Side-chain substitutions in a minibinder against PqqD

The target is pyrroloquinoline quinone biosynthesis protein PqqD from Pseudonocardia.

Target sequence: MPAPRRGERAARAATVTGGSRPRLGRHVRMRPDRPTDGWVLLGPETVVVLNRTGHAVLRLCDGERTVDDIVAALVADFDEADELVVGEQVRDYLARLVDRNLVALG

Starting binder, 74 residues: SEKERVEKELKELIKKAKGEDKKEAEIYLKSLEFYIENGEEAERIYYNYKLFMFFLKIFVKKLRRKVEEEEAAQ

Modelled complex:
Amino acid sequence: MPAPRRGERAARAATVTGGSRPRLGRHVRMRPDRPTDGWVLLGPETVVVLNRTGHAVLRLCDGERTVDDIVAALVADFDEADELVVGEQVRDYLARLVDRNLVALG
Amino acid sequence: SEKERVEKELKELIKKAKGEDKKEAEIYLKSLEFYIENGEEAERIYYNYKLFMFFLKIFVKKLRRKVEEEEAAQ
């Protein structure tokens, strides 16, 4: 990728790749959220609500699995999932959380 | 809209679904209705609309098949 077009570097969420090993960020915890039957990420200054999809991804973010490992696990749960599409969307989702310091890549 | 078409079908399938499939479908429905009601605000909250819709559509396809199989068995 060319340098982020907008010079733009600073917030280019570090490229999340298939080899990245995501984990929850420093001081970030994932907790059940009973009103929604879902989950939340609790950071030092932020709360992010997770729907079922977000939880399915983040429960696998243990700093040991690569993104490729995570995508394979998610695809294994869905008979007809397109692994390339899932991979792209998982990388995009995680990149947004890295931008918020909720996920770290190693 | 795609969200509304999927919502309509999911509601019909929930009427026929049983057990854990029904519970899972109801959870998906709550999330989908949140996206329908809140649009851009829901995306600012969840960050994963495309991934959510992708998995939801796969789930709906699987649930439809199960419901049809149950009906054919009667």

All the structures and binding effects described here are computed predictions, not measurements.

1. I'd call Ile58Leu a winner for predicted binding, and it becomes the reference, the design on which the next mutant is built and against which it is judged. Position 58 sits in the binder's fourth helix, and either side chain rests against target Phe78 and Ala81. Nearby, binder Phe55 now reaches target Val75 and binder Lys62 hydrogen-bonds to the backbone of target Asp77, while a salt bridge from binder Lys30 to target Asp37 is lost. My reading is that moving the branch away from the backbone suits the helix and lets it settle better on the target.

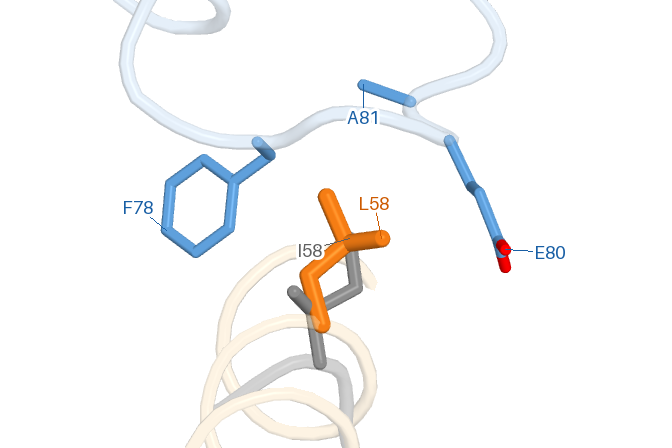
Ile58Leu, with the old side chain in gray, the new one in orange, and target Phe78, Glu80 and Ala81 in blue. These views use one predicted model apiece and draw its polar contacts as dashes; a bond that most other predictions lack is treated as absent in the text.

2. Following Arg65Lys, the complex is predicted to be about equally stable, so the reference keeps its arginine. Farther along the fourth helix, Arg65 forms a salt bridge with target Glu80, whereas lysine has the same charge but finds no lasting partner. That bridge apparently contributes little, as is common for ion pairs that must compete with water.

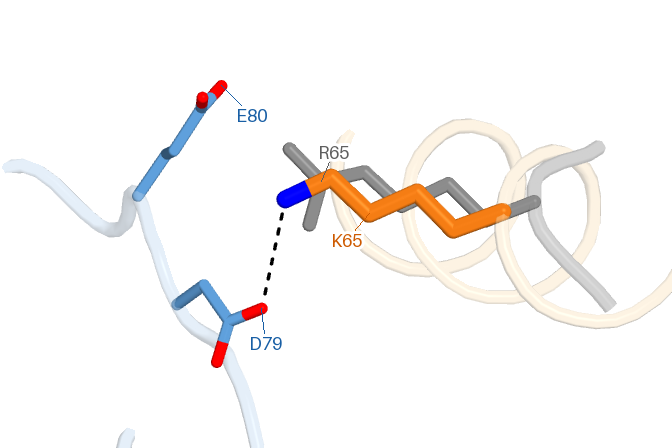
Arg65Lys beside target Asp79 and Glu80.

3. When you put Lys50Thr into the binder, predicted affinity holds, and the reference is unchanged. Near the start of the fourth helix, lysine and threonine both lean on target Gln89, and in the mutant binder Leu51 also touches target Tyr93. Neither the length nor the charge of the lysine seems important here.

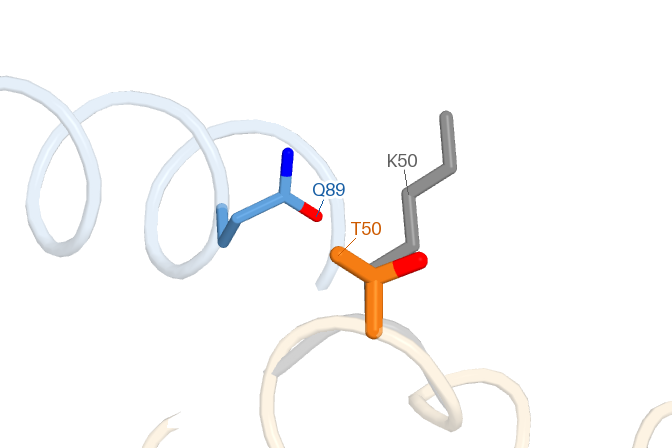
Lys50Thr next to target Gln89.

4. Under Lys62Tyr, the interface is expected to become weaker, so lysine stays. From the fourth helix, Lys62 hydrogen-bonds to the backbone of target Asp77 and lies against target Phe78; tyrosine keeps no consistent contact at all. The bridge from binder Arg65 to target Glu80 also goes, but Arg65Lys lost that without penalty. I would therefore blame the lysine's own missing contacts, which a flexible chain with an amine tip can make more readily than a rigid ring.

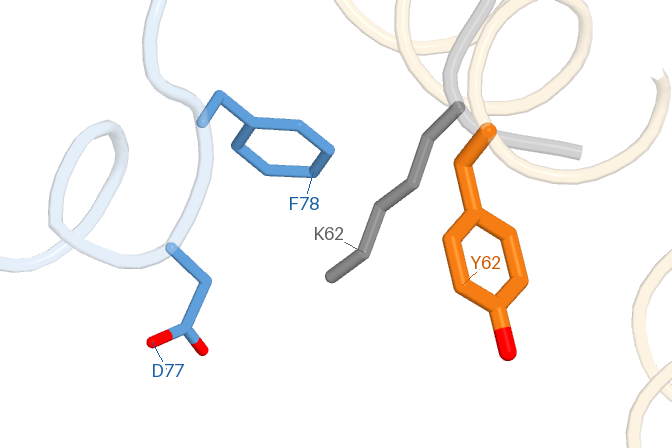
Lys62Tyr with target Asp77 and Phe78.

5. Honestly, the Ser31Tyr mutant looks like an improvement in modelled binding, and it becomes the reference. Serine, in the binder's second helix, has no persistent contact with the target. Tyrosine reaches across to hydrogen-bond with the backbone of target Leu50 and to lie against target Asn51 and Arg52. An idle position thus gains both a polar anchor and some packing, which plausibly explains the result even though binder Arg65 lets go of target Glu80.

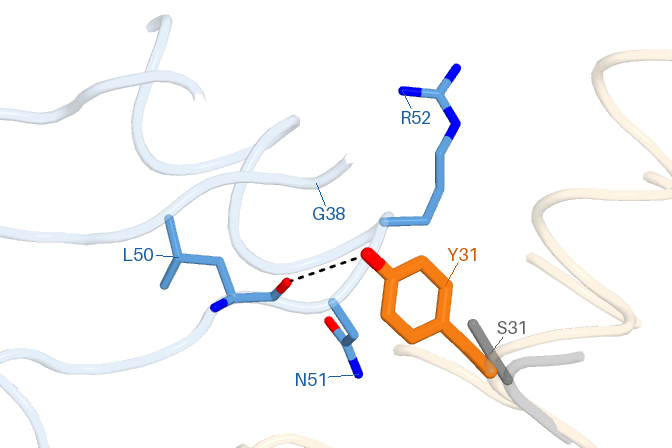
Ser31Tyr among target Gly38, Leu50, Asn51 and Arg52.

6. I'd call Leu58Phe a loser for predicted binding, and leucine is retained. The ring still meets target Phe78, but it touches target Asp77 in place of Ala81. Neighboring binder Phe55 gives up target Val75 and Val86 while picking up Thr53, and binder Tyr35 loses its hydrogen bond to target Asn51. Phenylalanine is probably too bulky to sit where leucine does without disturbing the surrounding packing.

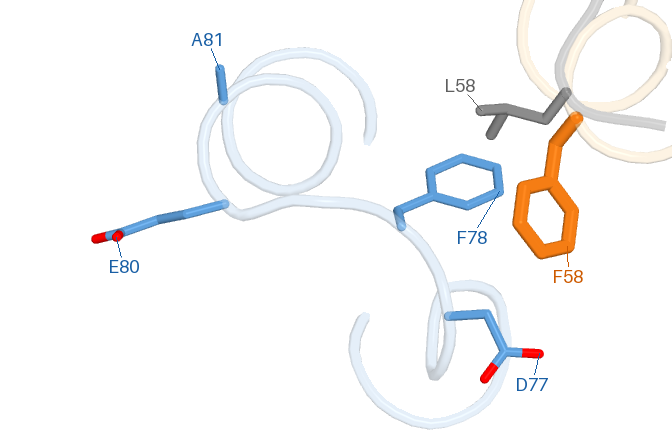
Leu58Phe with target Asp77, Phe78, Glu80 and Ala81.

7. Following Leu58Val, the modelled complex is far less stable, so the reference stands. Valine keeps target Phe78 but no longer reaches Ala81. Binder Phe54 and Phe55 find target Phe78 and Thr53, respectively, yet binder Phe55 leaves target Val75, binder Tyr31 leaves target Arg52, and binder Tyr35 loses its bond to target Asn51. Valine is beta-branched like isoleucine, and shorter still. Taken together, the variants suggest that this position depends on length and shape as well as hydrophobicity.

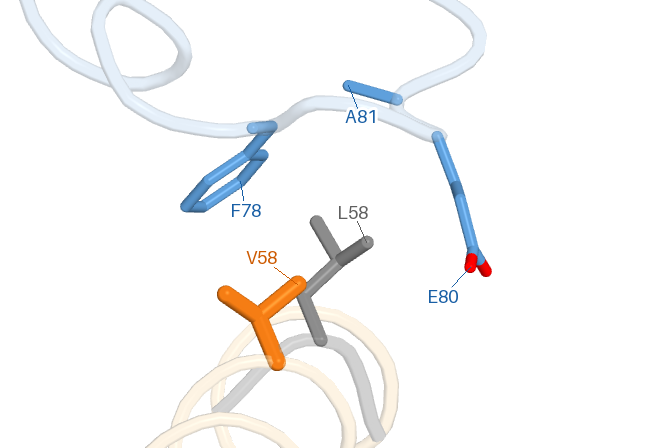
Leu58Val facing target Phe78, Glu80 and Ala81.

8. When you put Leu51Ile into the binder, predicted affinity falls sharply, and the substitution is dropped. Leu51, in the fourth helix, nestles among target Thr53, Val86, Gln89 and Val90; isoleucine keeps all but Val86. Binder Tyr31 also loses its bond to the target backbone, and binder Phe55 and Lys62 come away from target Val75 and Phe78, respectively. The returning bridge from binder Arg65 to target Glu80 does not compensate. I suspect that beta-branching here changes how the whole helix seats.

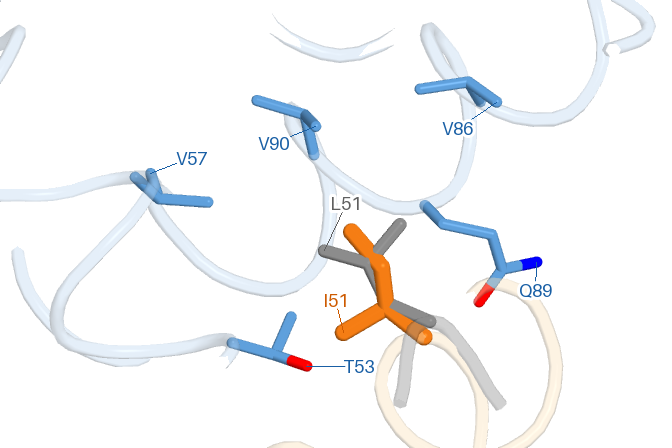
Leu51Ile among target Thr53, Val57, Val86, Gln89 and Val90.

9. Under Asn48Pro, the interface is predicted to become much weaker, so asparagine stays. At the start of the fourth helix, Asn48 hydrogen-bonds to target Asn51 and touches target Tyr93. Proline keeps both partners, bonding to Asn51 through the backbone, and adds target Gly54, with some new packing from binder Phe52 and Phe55. However, binder Lys30, Glu43 and Tyr46 lose their contacts with target Thr36, Arg96 and Leu50, respectively. The cost may come from removing the side-chain amide, constraining the backbone, or both.

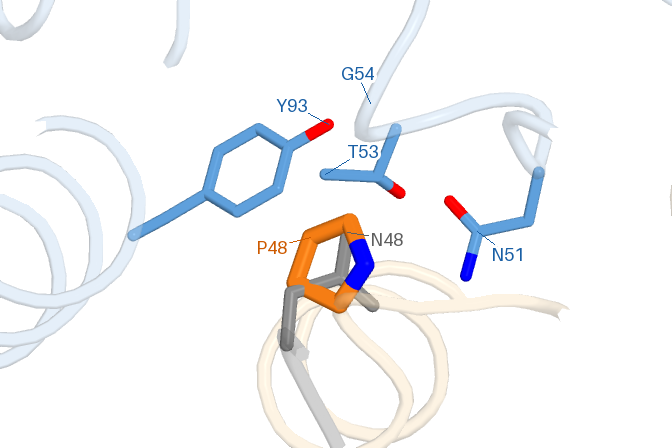
Asn48Pro with target Asn51, Thr53, Gly54 and Tyr93.

10. Honestly, the Tyr31Gln mutant looks like a wash in the predictions, and tyrosine remains in the reference. Glutamine still lies against target Asn51, and it hydrogen-bonds to the target backbone at Arg52 instead of Leu50. Hydrogen bonds from binder Lys30 and Tyr35 to target Thr36 and Asn51 disappear at no evident net cost. The aromatic ring seems optional, provided the side chain can reach the target backbone with a polar group.

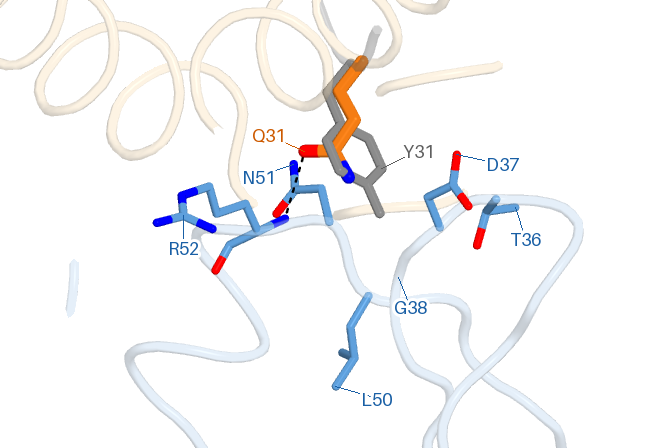
Tyr31Gln near target Thr36, Asp37, Gly38, Leu50, Asn51 and Arg52.

11. I'd call Phe54Leu a winner for computed binding, and it is carried into the reference. Just before this substitution, the phenylalanine in the fourth helix touches only target Val85, whereas leucine contacts target Val85, Val86 and Gln89. Binder Leu51 also gains target Tyr93, and binder Arg65 pairs again with target Glu80. The smaller, more adaptable side chain appears to follow the surface of this target helix better than a flat ring does.

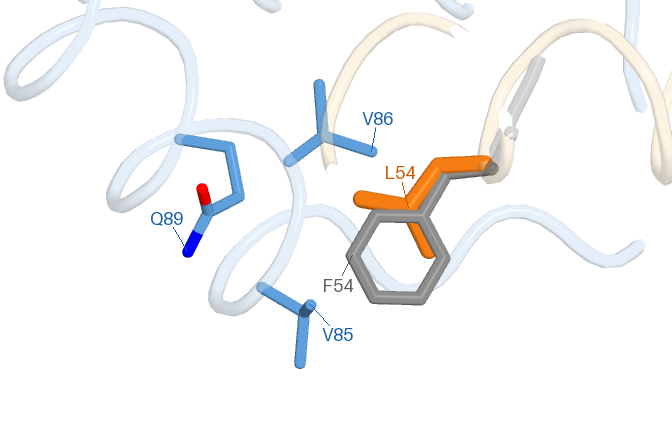
Phe54Leu against target Val85, Val86 and Gln89.

12. Following Lys30Glu, the complex is predicted to be less stable, so lysine is kept. From the second helix, Lys30 donates a hydrogen bond to the backbone of target Thr36; glutamate cannot do that and finds nothing else to hold. Since the same bond vanished harmlessly in Tyr31Gln, its loss may not be the whole explanation. Placing a negative charge near target Asp37 could well add repulsion.

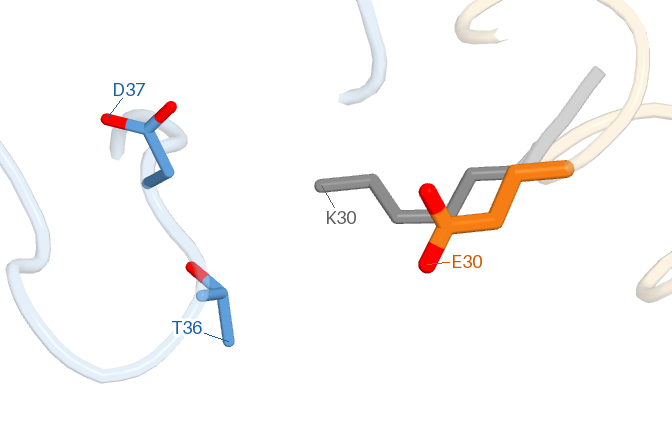
Lys30Glu beside target Thr36 and Asp37.

13. When you put Arg65His into the binder, computed affinity stays about where it was, as does the reference. Arginine now bridges to both target Asp79 and Glu80, and histidine engages neither. Binder Glu24 and Lys61 gain packing against target Arg52 and Glu80, respectively, which might offset the loss. Together with Arg65Lys, though, the simpler inference is that the salt bridges from position 65 are dispensable.

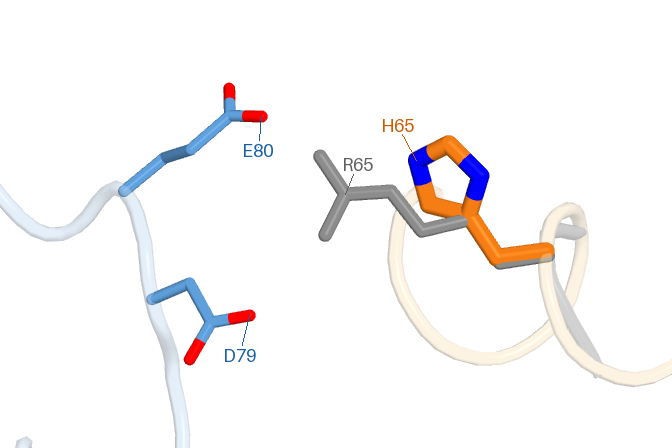
Arg65His with target Asp79 and Glu80.

14. Under Tyr31Leu, the modelled interface becomes weaker, and tyrosine stays. Leucine touches target Asn51 but gives up the bond to the backbone of target Leu50 and the packing against Arg52. Elsewhere, binder Ile27, Lys30 and Phe52 lose contacts while binder Glu24 and Asn48 gain them. Tyrosine and glutamine both bond to the target backbone, and serine and leucine do not, so that bond is the likeliest thing separating them.

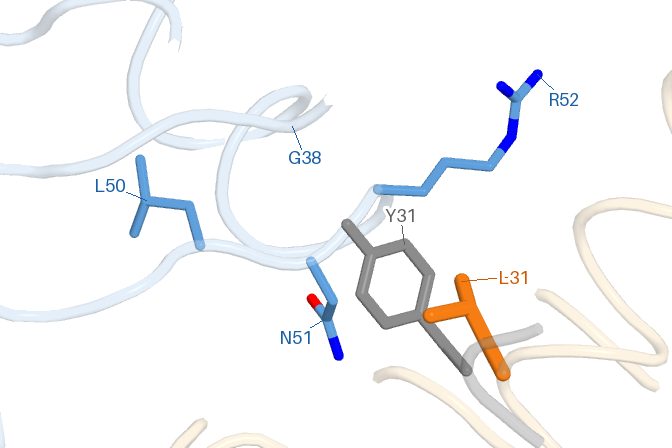
Tyr31Leu among target Gly38, Leu50, Asn51 and Arg52.

15. Honestly, the Lys50Ala mutant looks no better and no worse for predicted binding, so the reference keeps lysine. Even a methyl group maintains the contact with target Gln89, and no other contacts change. This agrees with Lys50Thr and suggests that the outer part of the lysine does little for the interface.

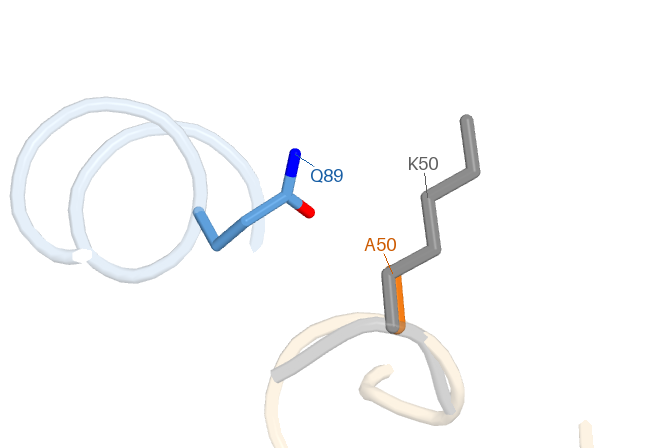
Lys50Ala next to target Gln89.

16. I'd call Tyr47Glu a winner for predicted binding, and it joins the reference. In the loop leading into the fourth helix, tyrosine lies against target Tyr93 and Arg96, with a backbone hydrogen bond to Arg96 and another hydrogen bond to target Arg100. Glutamate gives up the packing, keeps the backbone bond and forms a salt bridge with Arg100. Beside these two arginines, a complementary charge seems to be worth more than an aromatic surface.

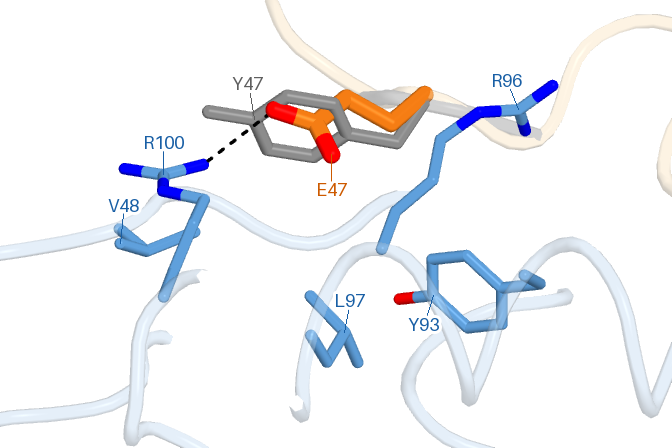
Tyr47Glu with target Val48, Tyr93, Arg96, Leu97 and Arg100.

The best design in the series carries Ser31Tyr + Tyr47Glu + Phe54Leu + Ile58Leu. It is predicted to bind far better than the starting binder, and its interface is modelled with confidence.

Final sequence: SEKERVEKELKELIKKAKGEDKKEAEIYLKYLEFYIENGEEAERIYENYKLFMLFLKLFVKKLRRKVEEEEAAQ

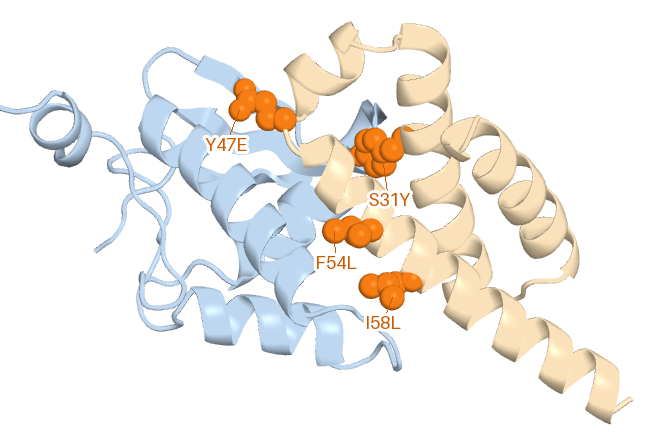
The whole final complex, with the target in pale blue, the binder in pale orange, and the side chains that differ from the start as orange spheres.

For this target, the predictions favor a closely fitted hydrophobic face on the binder's fourth helix. Leucines at 51, 54 and 58, together with the unvaried Phe55, cover a target surface that includes Thr53, Leu74, Val75, Phe78, Ala81, Val85, Val86 and Val90. Leucine is preferred over beta-branched residues at 51 and 58, and over phenylalanine at 54 and 58.

Around that face, the predictions favor specific polar partners. Binder position 31 does best with a long hydrogen-bonding side chain, tyrosine or glutamine, that reaches the target backbone, and position 47 with a glutamate facing target Arg100. Binder Asn48 is worth keeping against target Asn51, as are binder Lys30 and Lys62 against the backbone of target Thr36 and Asp77. Binder positions 50 and 65 tolerate the replacements tried but gain nothing from them. For predicted affinity, the binder residues to avoid around the hydrophobic face are glutamate at 30, serine or leucine at 31, proline at 48 and tyrosine at 62.